# Design review: a minibinder against the Enterobacterales cell wall assembly/cell proliferation coordinating protein

Target sequence: MAIKLSIGIDHLDVKSVEYKYGIILPSGYIDFLKKYNGIYIGTGSYCTIPFSKVDDGEIDFQEMYGINAINPSFDLLRANEIRNEVVVLDNPFIIGADPGGNPFLINCEKSDSAVYYWDRTHIHFDNNFDYQETGEEGNVYKLSDSFSEFYGSIIVNVGGDKKIIKEHL

Starting binder sequence: DELEREMRAVLKEFKEQGDEEARRIVKHLLRIYKAFLFFGDPERLERWEEELEELRDSDLIRRQSPDAQRLLRELIDRLLAEIRRRQ

Predicted starting complex, target first:
Amino acid sequence: MAIKLSIGIDHLDVKSVEYKYGIILPSGYIDFLKKYNGIYIGTGSYCTIPFSKVDDGEIDFQEMYGINAINPSFDLLRANEIRNEVVVLDNPFIIGADPGGNPFLINCEKSDSAVYYWDRTHIHFDNNFDYQETGEEGNVYKLSDSFSEFYGSIIVNVGGDKKIIKEHL
Amino acid sequence: DELEREMRAVLKEFKEQGDEEARRIVKHLLRIYKAFLFFGDPERLERWEEELEELRDSDLIRRQSPDAQRLLRELIDRLLAEIRRRQ
Repeated sequence: MAIKLSIGIDHLDVKSVEYKYGIILPSGYIDFLKKYNGIYIGTGSYCTIPFSKVDDGEIDFQEMYGINAINPSFDLLRANEIRNEVVVLDNPFIIGADPGGNPFLINCEKSDSAVYYWDRTHIHFDNNFDYQETGEEGNVYKLSDSFSEFYGSIIVNVGGDKKIIKEHL
Repeated sequence: DELEREMRAVLKEFKEQGDEEARRIVKHLLRIYKAFLFFGDPERLERWEEELEELRDSDLIRRQSPDAQRLLRELIDRLLAEIRRRQ
């Protein structure tokens, strides 16, 4: 198995998402959707991103969701059914996940282009989160200042089988 | 006898041995198991089952030492059993 990239979408599909959620997506993320519309780090590959804020000093990346995915578990709209559980952010939008389904997200609040990691399953035991949970929903960590920075960190940290396959997810 | 305690012990052992690739495999299994214990999304359960079946027979596992292969496949099989029971 290898790294899968999905099938890009056009501008109107992105506008439909922005309209549905009442959000404005960062241009770097829009470009990703138009070009690839999904990533899956498949069996035999891995992506481990150094991240000193968490207790083991690293996080894992497995997937970016896409619009109109064939498999519902890779679908962007499906993934966002839980976005409102992140009560500590004003306008969270889920863009991907780690192997356990812990989301990566953007806060679609004005002027915020940062990417965050949501420890929804409580796998980290540190005090370096940027937003503490108010219930048991999971702490939130700021990962990067922009989607482009986050996307770049994925690319440089892919290991194992680096073969790329284009397959509608 | 808890699967989580065993996964963490194996993770520590591979880390001490400097076997970084085997360590990453166990960490991946632990991520799935922790999520499995926390919530039971049916679509995630089905996907994890497929992923673990592929992983068990993957080149990634086959290139590990014989002892690591046996240990990793045992952990995968136990995790698969838990996932299948819930479905």

All structures and binding outcomes were computed predictions, not measurements.

## Ile32Asp

The Ile32Asp variant's predicted grip on the target was far looser than that of the starting design, the first template. Binder Ile32 had only grazed target Pro99, and aspartate grazed Pro99 and Gly100, neither of which can balance a negative charge. That charge probably disturbed the fit, since binder Phe38, Arg44 and Leu60 also lost contacts.

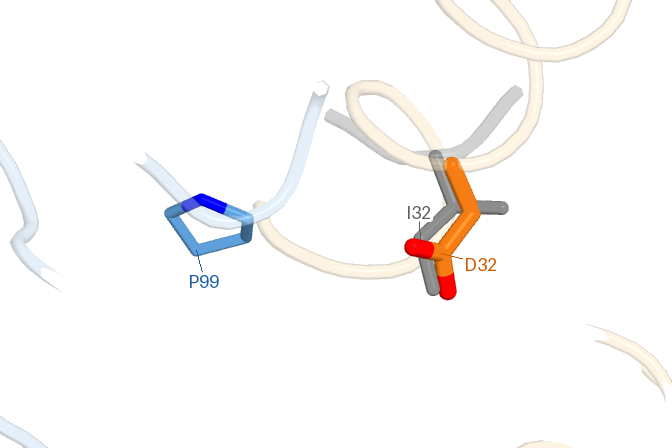
Ile32Asp beside target Pro99, with the old side chain gray, the new one orange and the target in blue. Here and below, any dashes link polar atoms that lie close in one sampled model; only those that persist from model to model count as bonds in the text.

## Arg47Phe

Predicted affinity with Arg47Phe was greatly diminished versus the template. The arginine had formed a salt bridge with target Glu63, hydrogen-bonded to the Ser73 backbone and rested against Phe74. Phenylalanine lay against target Tyr40 and Phe74, but aromatic packing apparently could not replace the polar bonds.

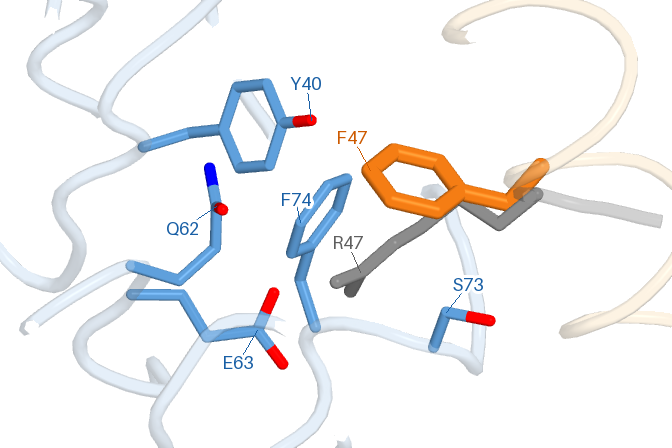
Arg47Phe with target Tyr40, Glu63, Ser73 and Phe74.

## Glu51Tyr/Glu54Thr

The modelled interface after Glu51Tyr/Glu54Thr was plausibly as stable as before, and the template stood. Binder position 51 exchanged its hydrogen bond and packing with target Tyr40 for contact with Thr43. Binder Thr54 still touched target Thr43 and also reached Met1, while binder His28 gained a hydrogen bond to target Gln62. These gains may have offset the loss.

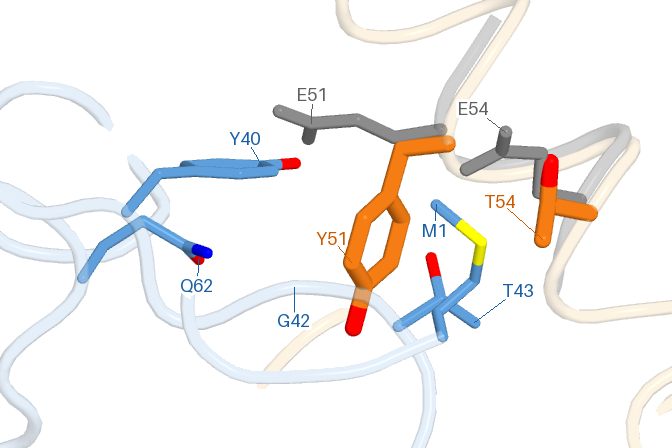
Glu51Tyr/Glu54Thr with target Met1, Tyr40, Thr43 and Gln62.

## Arg44Leu/Glu51Tyr

Carrying Arg44Leu/Glu51Tyr, the binder was predicted to bind about as before, and the pair was not kept. Binder Arg44's salt bridge to target Glu63 and hydrogen bond to Tyr65 disappeared, and leucine found no lasting partner. Binder Tyr51 again met target Thr43, and binder His28, Phe39 and Arg47 gained contacts. Arg44 thus seemed dispensable, at least in this pairing.

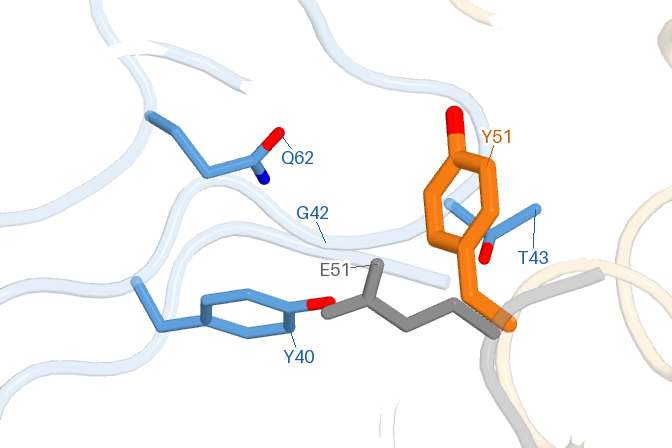
Glu51Tyr with target Tyr40, Gly42, Thr43 and Gln62.

## Glu51Gln

With Glu51Gln in place, predicted binding fell. Glutamine kept both the hydrogen bond and the packing with target Tyr40, so the contacts did not explain the drop. Loss of charge was at best a partial reason, since uncharged tyrosine had been tolerated here in both paired variants.

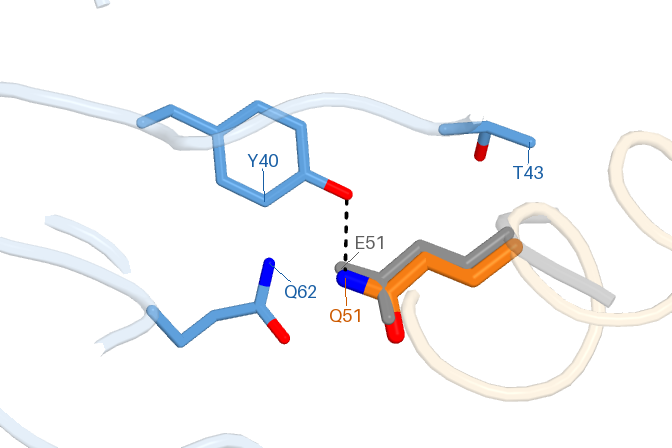
Glu51Gln with target Tyr40, Thr43 and Gln62.

## Arg24Phe/Lys34Met/Trp48Ile

For Arg24Phe/Lys34Met/Trp48Ile, binding was expected to decrease sharply relative to the template. Binder Phe24 stayed against target Tyr46 and added Asp60, and binder Met34 stayed against target Ile123. Binder Trp48, however, had donated a hydrogen bond to the target Pro99 backbone, whereas isoleucine, with no side-chain donor, made no persistent contact. That loss was a plausible cause, though no variant isolated it.

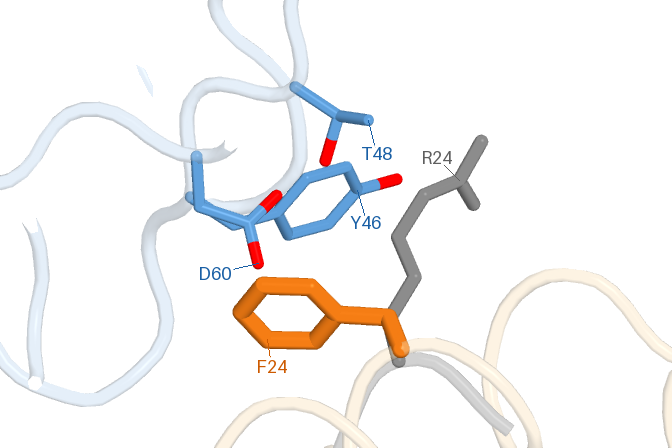
Arg24Phe with target Tyr46, Thr48 and Asp60.

## Arg24His

The Arg24His variant's predicted grip was tighter than before, and it became the template. Arginine had leaned on target Tyr46 alone. Histidine kept that contact and both touched and hydrogen-bonded to target Thr48, suggesting that a compact polar ring suited this pairing of an aromatic face and a hydroxyl. Binder Leu30 also settled against target Ile123.

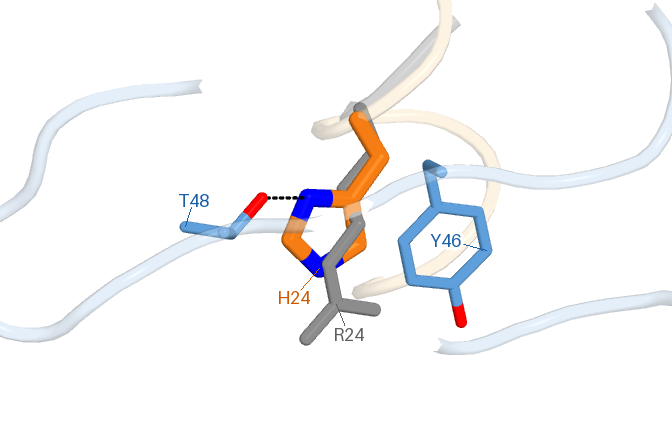
Arg24His with target Tyr46 and Thr48.

## Lys15Gln/Phe38Tyr

Predicted affinity with Lys15Gln/Phe38Tyr was retained from the template, which stayed unchanged. Binder position 15 had no stable target contact in either form. Binder Tyr38 preserved phenylalanine's contact with target Thr121 and added packing and a hydrogen bond to His122. The new bond may only have repaid the cost of taking the hydroxyl out of water.

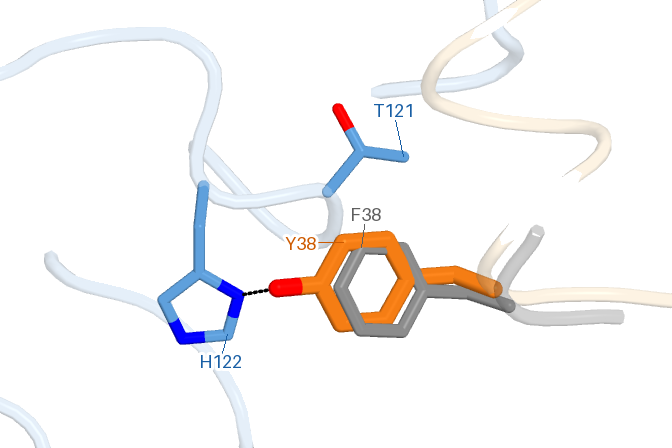
Phe38Tyr with target Thr121 and His122.

## Lys34Arg/Leu55Met

The modelled interface after Lys34Arg/Leu55Met was plausibly more stable, and both replacements entered the template. Binder Lys34 had simply lain against target Ile123. Arginine, whose guanidinium can donate in several directions, added hydrogen bonds to the backbones of target Thr121 and His122, along with packing against Thr121. Binder Met55 only skimmed target Thr43, where leucine had packed. The contacts pointed to Arg34, but neither replacement was tried alone.

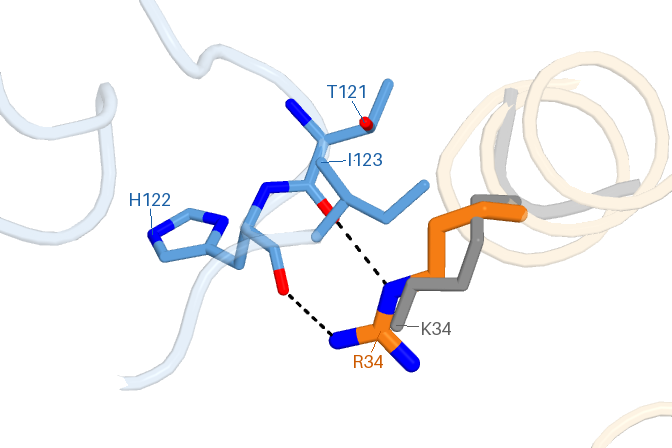
Lys34Arg with target Thr121, His122 and Ile123.

## His28Arg/Ala35Glu

Carrying His28Arg/Ala35Glu, the binder was predicted to bind far less readily. Binder Arg28 remained on target Pro99 and added hydrogen bonds to Gln62 and the Ile41 and Ser45 backbones. Binder Glu35 put a larger, charged group against target Gly100 and Thr121, and binder Lys27 lost its salt bridge to target Asp56. Crowding or buried charge at position 35 may have outweighed the new bonds, although Arg28 could also have contributed.

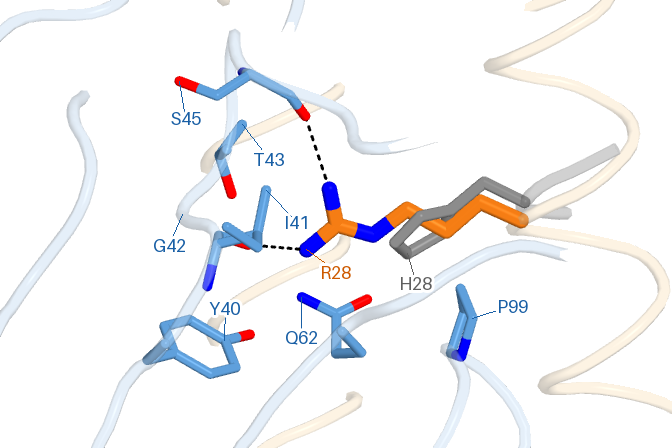
His28Arg with target Ile41, Ser45, Gln62 and Pro99.

## Leu30Pro

With Leu30Pro in place, predicted binding fell steeply. The leucine's contact with target Ile123 vanished. Proline lacks the backbone amide hydrogen a helix relies on, and it probably distorted the binder's second helix. On that same helix, His24 lost its hold on target Thr48, and Lys27 its salt bridge to target Asp56.

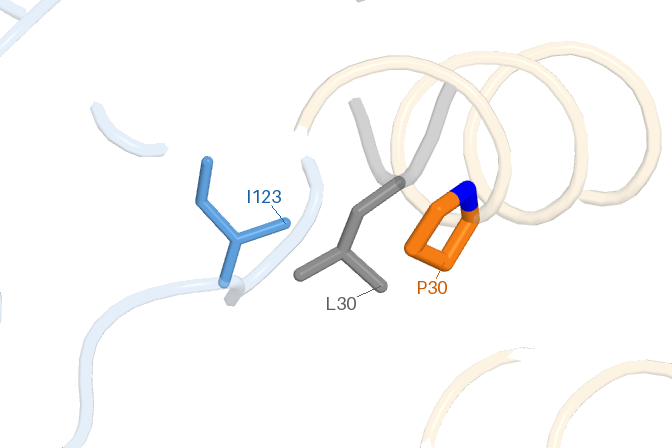
Leu30Pro with target Ile123.

## Ala35Gly/Phe39His/Asp77Ala

For Ala35Gly/Phe39His/Asp77Ala, binding was expected to increase relative to the template, and all three were carried forward. In a binder loop, Phe39 had rested on target Arg120 and Thr121; histidine gave up Thr121 but added a hydrogen bond to Arg120. Binder Gly35 only brushed target Gly100, where alanine had packed, and binder position 77 made no lasting contact either way. The new bond or the extra room may have helped, but their effects were not separated.

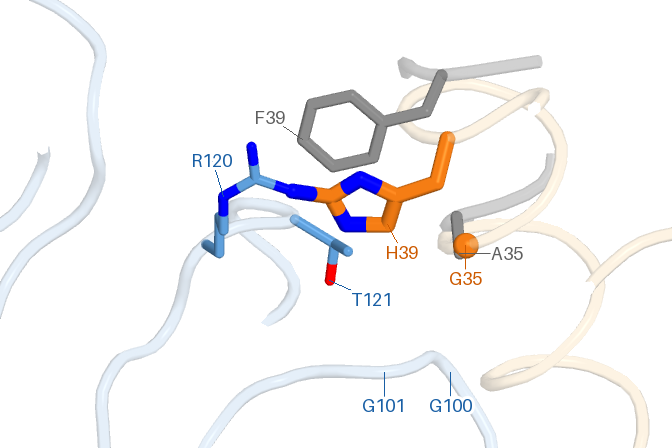
Phe39His and Ala35Gly with target Gly100, Gly101, Arg120 and Thr121.

## Arg78Lys

The Arg78Lys variant's predicted grip was no tighter or looser than before, so the template stood. Neither side chain, on the binder's fifth helix, engaged the target, and the charge was conserved. A new contact between binder Glu54 and target Met1 brought no evident benefit.

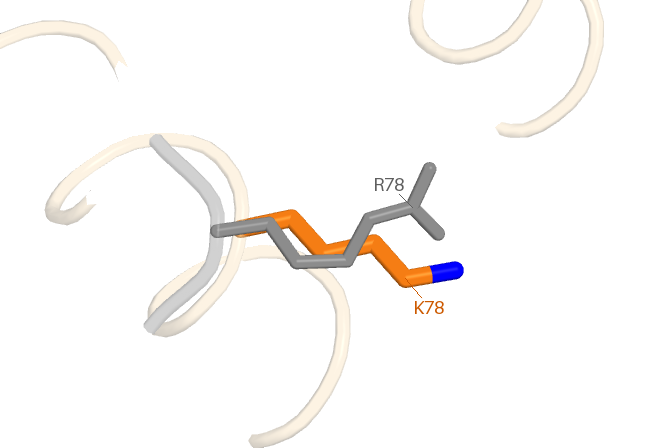
Arg78Lys on the binder, with no target residue near enough to be drawn.

## Phe38Tyr/Arg47Gln/Glu51Lys

Predicted affinity with Phe38Tyr/Arg47Gln/Glu51Lys was diminished versus the template. Binder Tyr38 packed as phenylalanine had, this time without a hydrogen bond. The shorter, neutral Gln47 scarcely reached target Glu63, Ser73 and Phe74, while binder Lys51 left target Tyr40 for a hydrogen bond to Gln62. Binder Arg44 also lost its bonds, so target Glu63 was deprived of both arginines, a likely contributor to the decline.

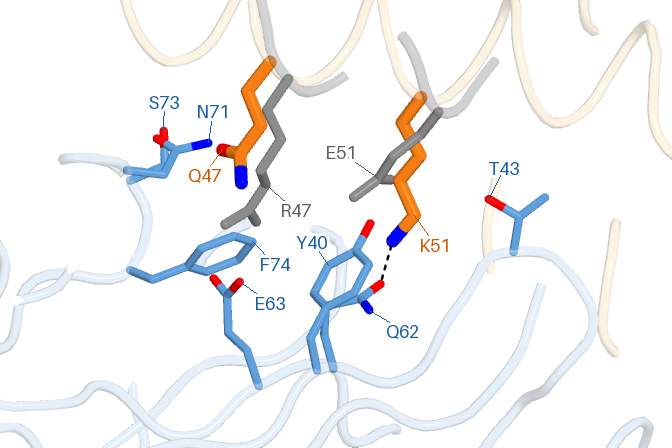
Arg47Gln/Glu51Lys with target Tyr40, Gln62, Glu63, Ser73 and Phe74.

## Arg47Thr/Glu51Ser

The modelled interface after Arg47Thr/Glu51Ser was plausibly less stable. Binder Thr47 still hydrogen-bonded to target Ser73 and touched Phe74, but offered no salt bridge to Glu63. Binder Ser51 lost the hydrogen bond to target Tyr40 and hardly reached that residue. Both side chains seemed too short for their former roles, and either could have been responsible.

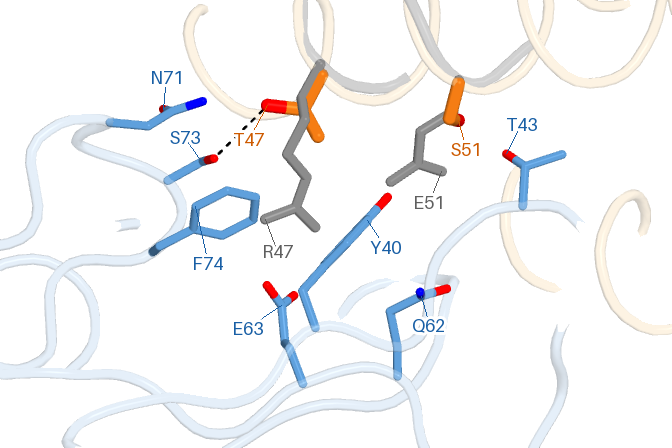
Arg47Thr/Glu51Ser with target Tyr40, Glu63, Ser73 and Phe74.

## Lys27Tyr/Arg31Ser/Gly35Ile

Carrying Lys27Tyr/Arg31Ser/Gly35Ile, the binder was predicted to bind much less readily. Between them, binder Lys27 and Arg31 had formed salt bridges with target Asp56, Glu58 and Asp60. The tyrosine instead lay against target Asp60, Ile123 and His124, and the serine kept only Pro99. Binder Ile35 brought bulk against target Gly100, and binder His39 lost target Arg120. Leaving the acidic patch unpaired was probably costly, perhaps compounded by crowding.

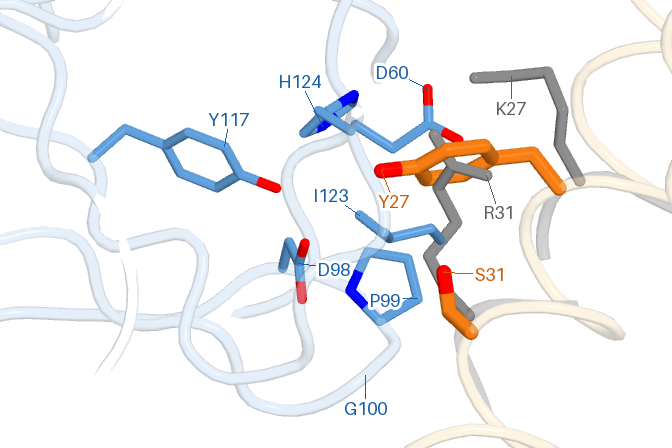
Lys27Tyr/Arg31Ser with target Asp60, Pro99, Ile123 and His124.

## His28Lys/Phe38Ala

With His28Lys/Phe38Ala in place, predicted binding stayed level, and the pair was not adopted. Binder Lys28 remained against target Pro99 and added hydrogen bonds to the Gly42 and Ser45 backbones. Binder Ala38 kept target Thr121 but lost His122. Either the effects cancelled or neither replacement mattered much.

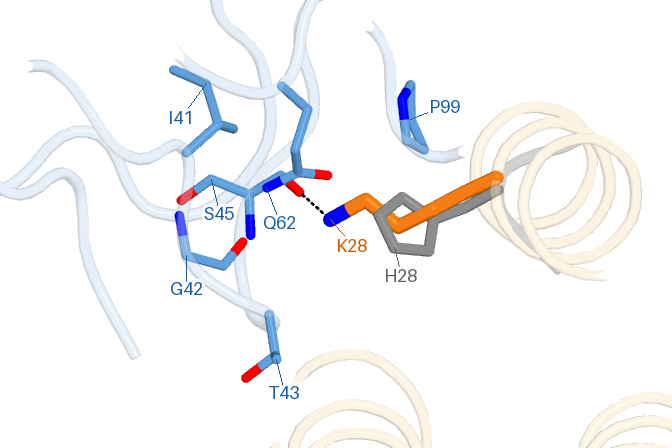
His28Lys with target Gly42, Ser45 and Pro99.

## Arg23Lys/Ile32Ser

For Arg23Lys/Ile32Ser, binding was expected to stay level with the template, which was retained. Binder position 23 lost its salt bridge to target Glu58, and binder Ser32, like isoleucine, only grazed target Pro99 and Gly100. Binder Arg44 traded its bonds to target Glu63 and Tyr65 for one to the Pro99 backbone, and binder Lys27 gained one to target Thr48. Tolerance of serine suggested that aspartate's earlier penalty came from its charge more than from removing isoleucine.

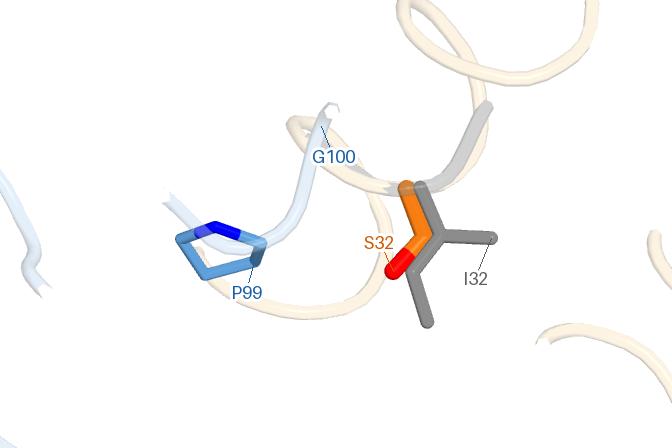
Ile32Ser with target Pro99 and Gly100.

## Arg24His/Lys34Arg/Ala35Gly/Phe39His/Leu55Met/Asp77Ala

The best design overall combined these six replacements. Its interface was modelled with confidence, and its predicted binding was far better than that of the starting design.

Final binder sequence: DELEREMRAVLKEFKEQGDEEARHIVKHLLRIYRGFLFHGDPERLERWEEELEEMRDSDLIRRQSPDAQRLLRELIARLLAEIRRRQ

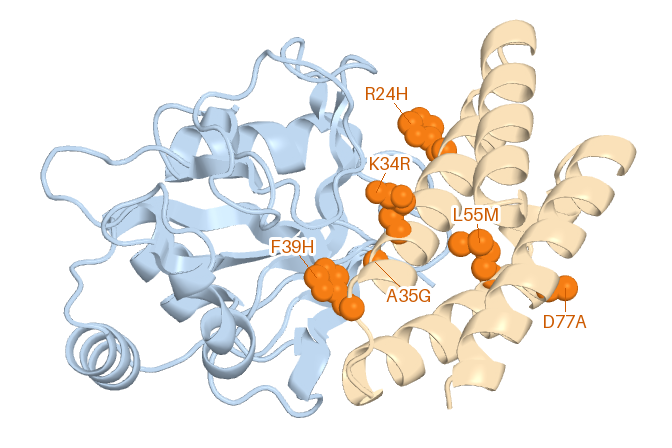
The whole final complex, with the target pale blue, the binder pale orange and the side chains that differ from the start as orange spheres.

## What the predictions favored

The predictions favored long, positively charged side chains facing the target's acidic residues. Binder Arg47, which joined target Glu63, Ser73 and Phe74, was the clearest case, since every variant replacing it fared worse. Binder Lys27 and Arg31 covered target Asp56, Glu58 and Asp60, although the evidence for them came from one combined variant.

Around these anchors, the predictions favored side chains that both packed and hydrogen-bonded: binder His24 at target Tyr46 and Thr48, binder Arg34 along target Thr121 to Ile123, and binder His39 at target Arg120. Only His24 was shown to help on its own. They also supported keeping binder Trp48 at the target Pro99 backbone and binder Glu51 at target Tyr40, though tyrosine at 51 was tolerated in combination. Binder positions 23, 28, 38, 44 and 54 each accepted a replacement within a paired variant.

The changes to avoid, by these predictions, were a negative charge at binder position 32, proline within the second helix, removal of the basic anchors, and probably anything large at binder position 35, where glycine or alanine suited the close approach to target Gly100.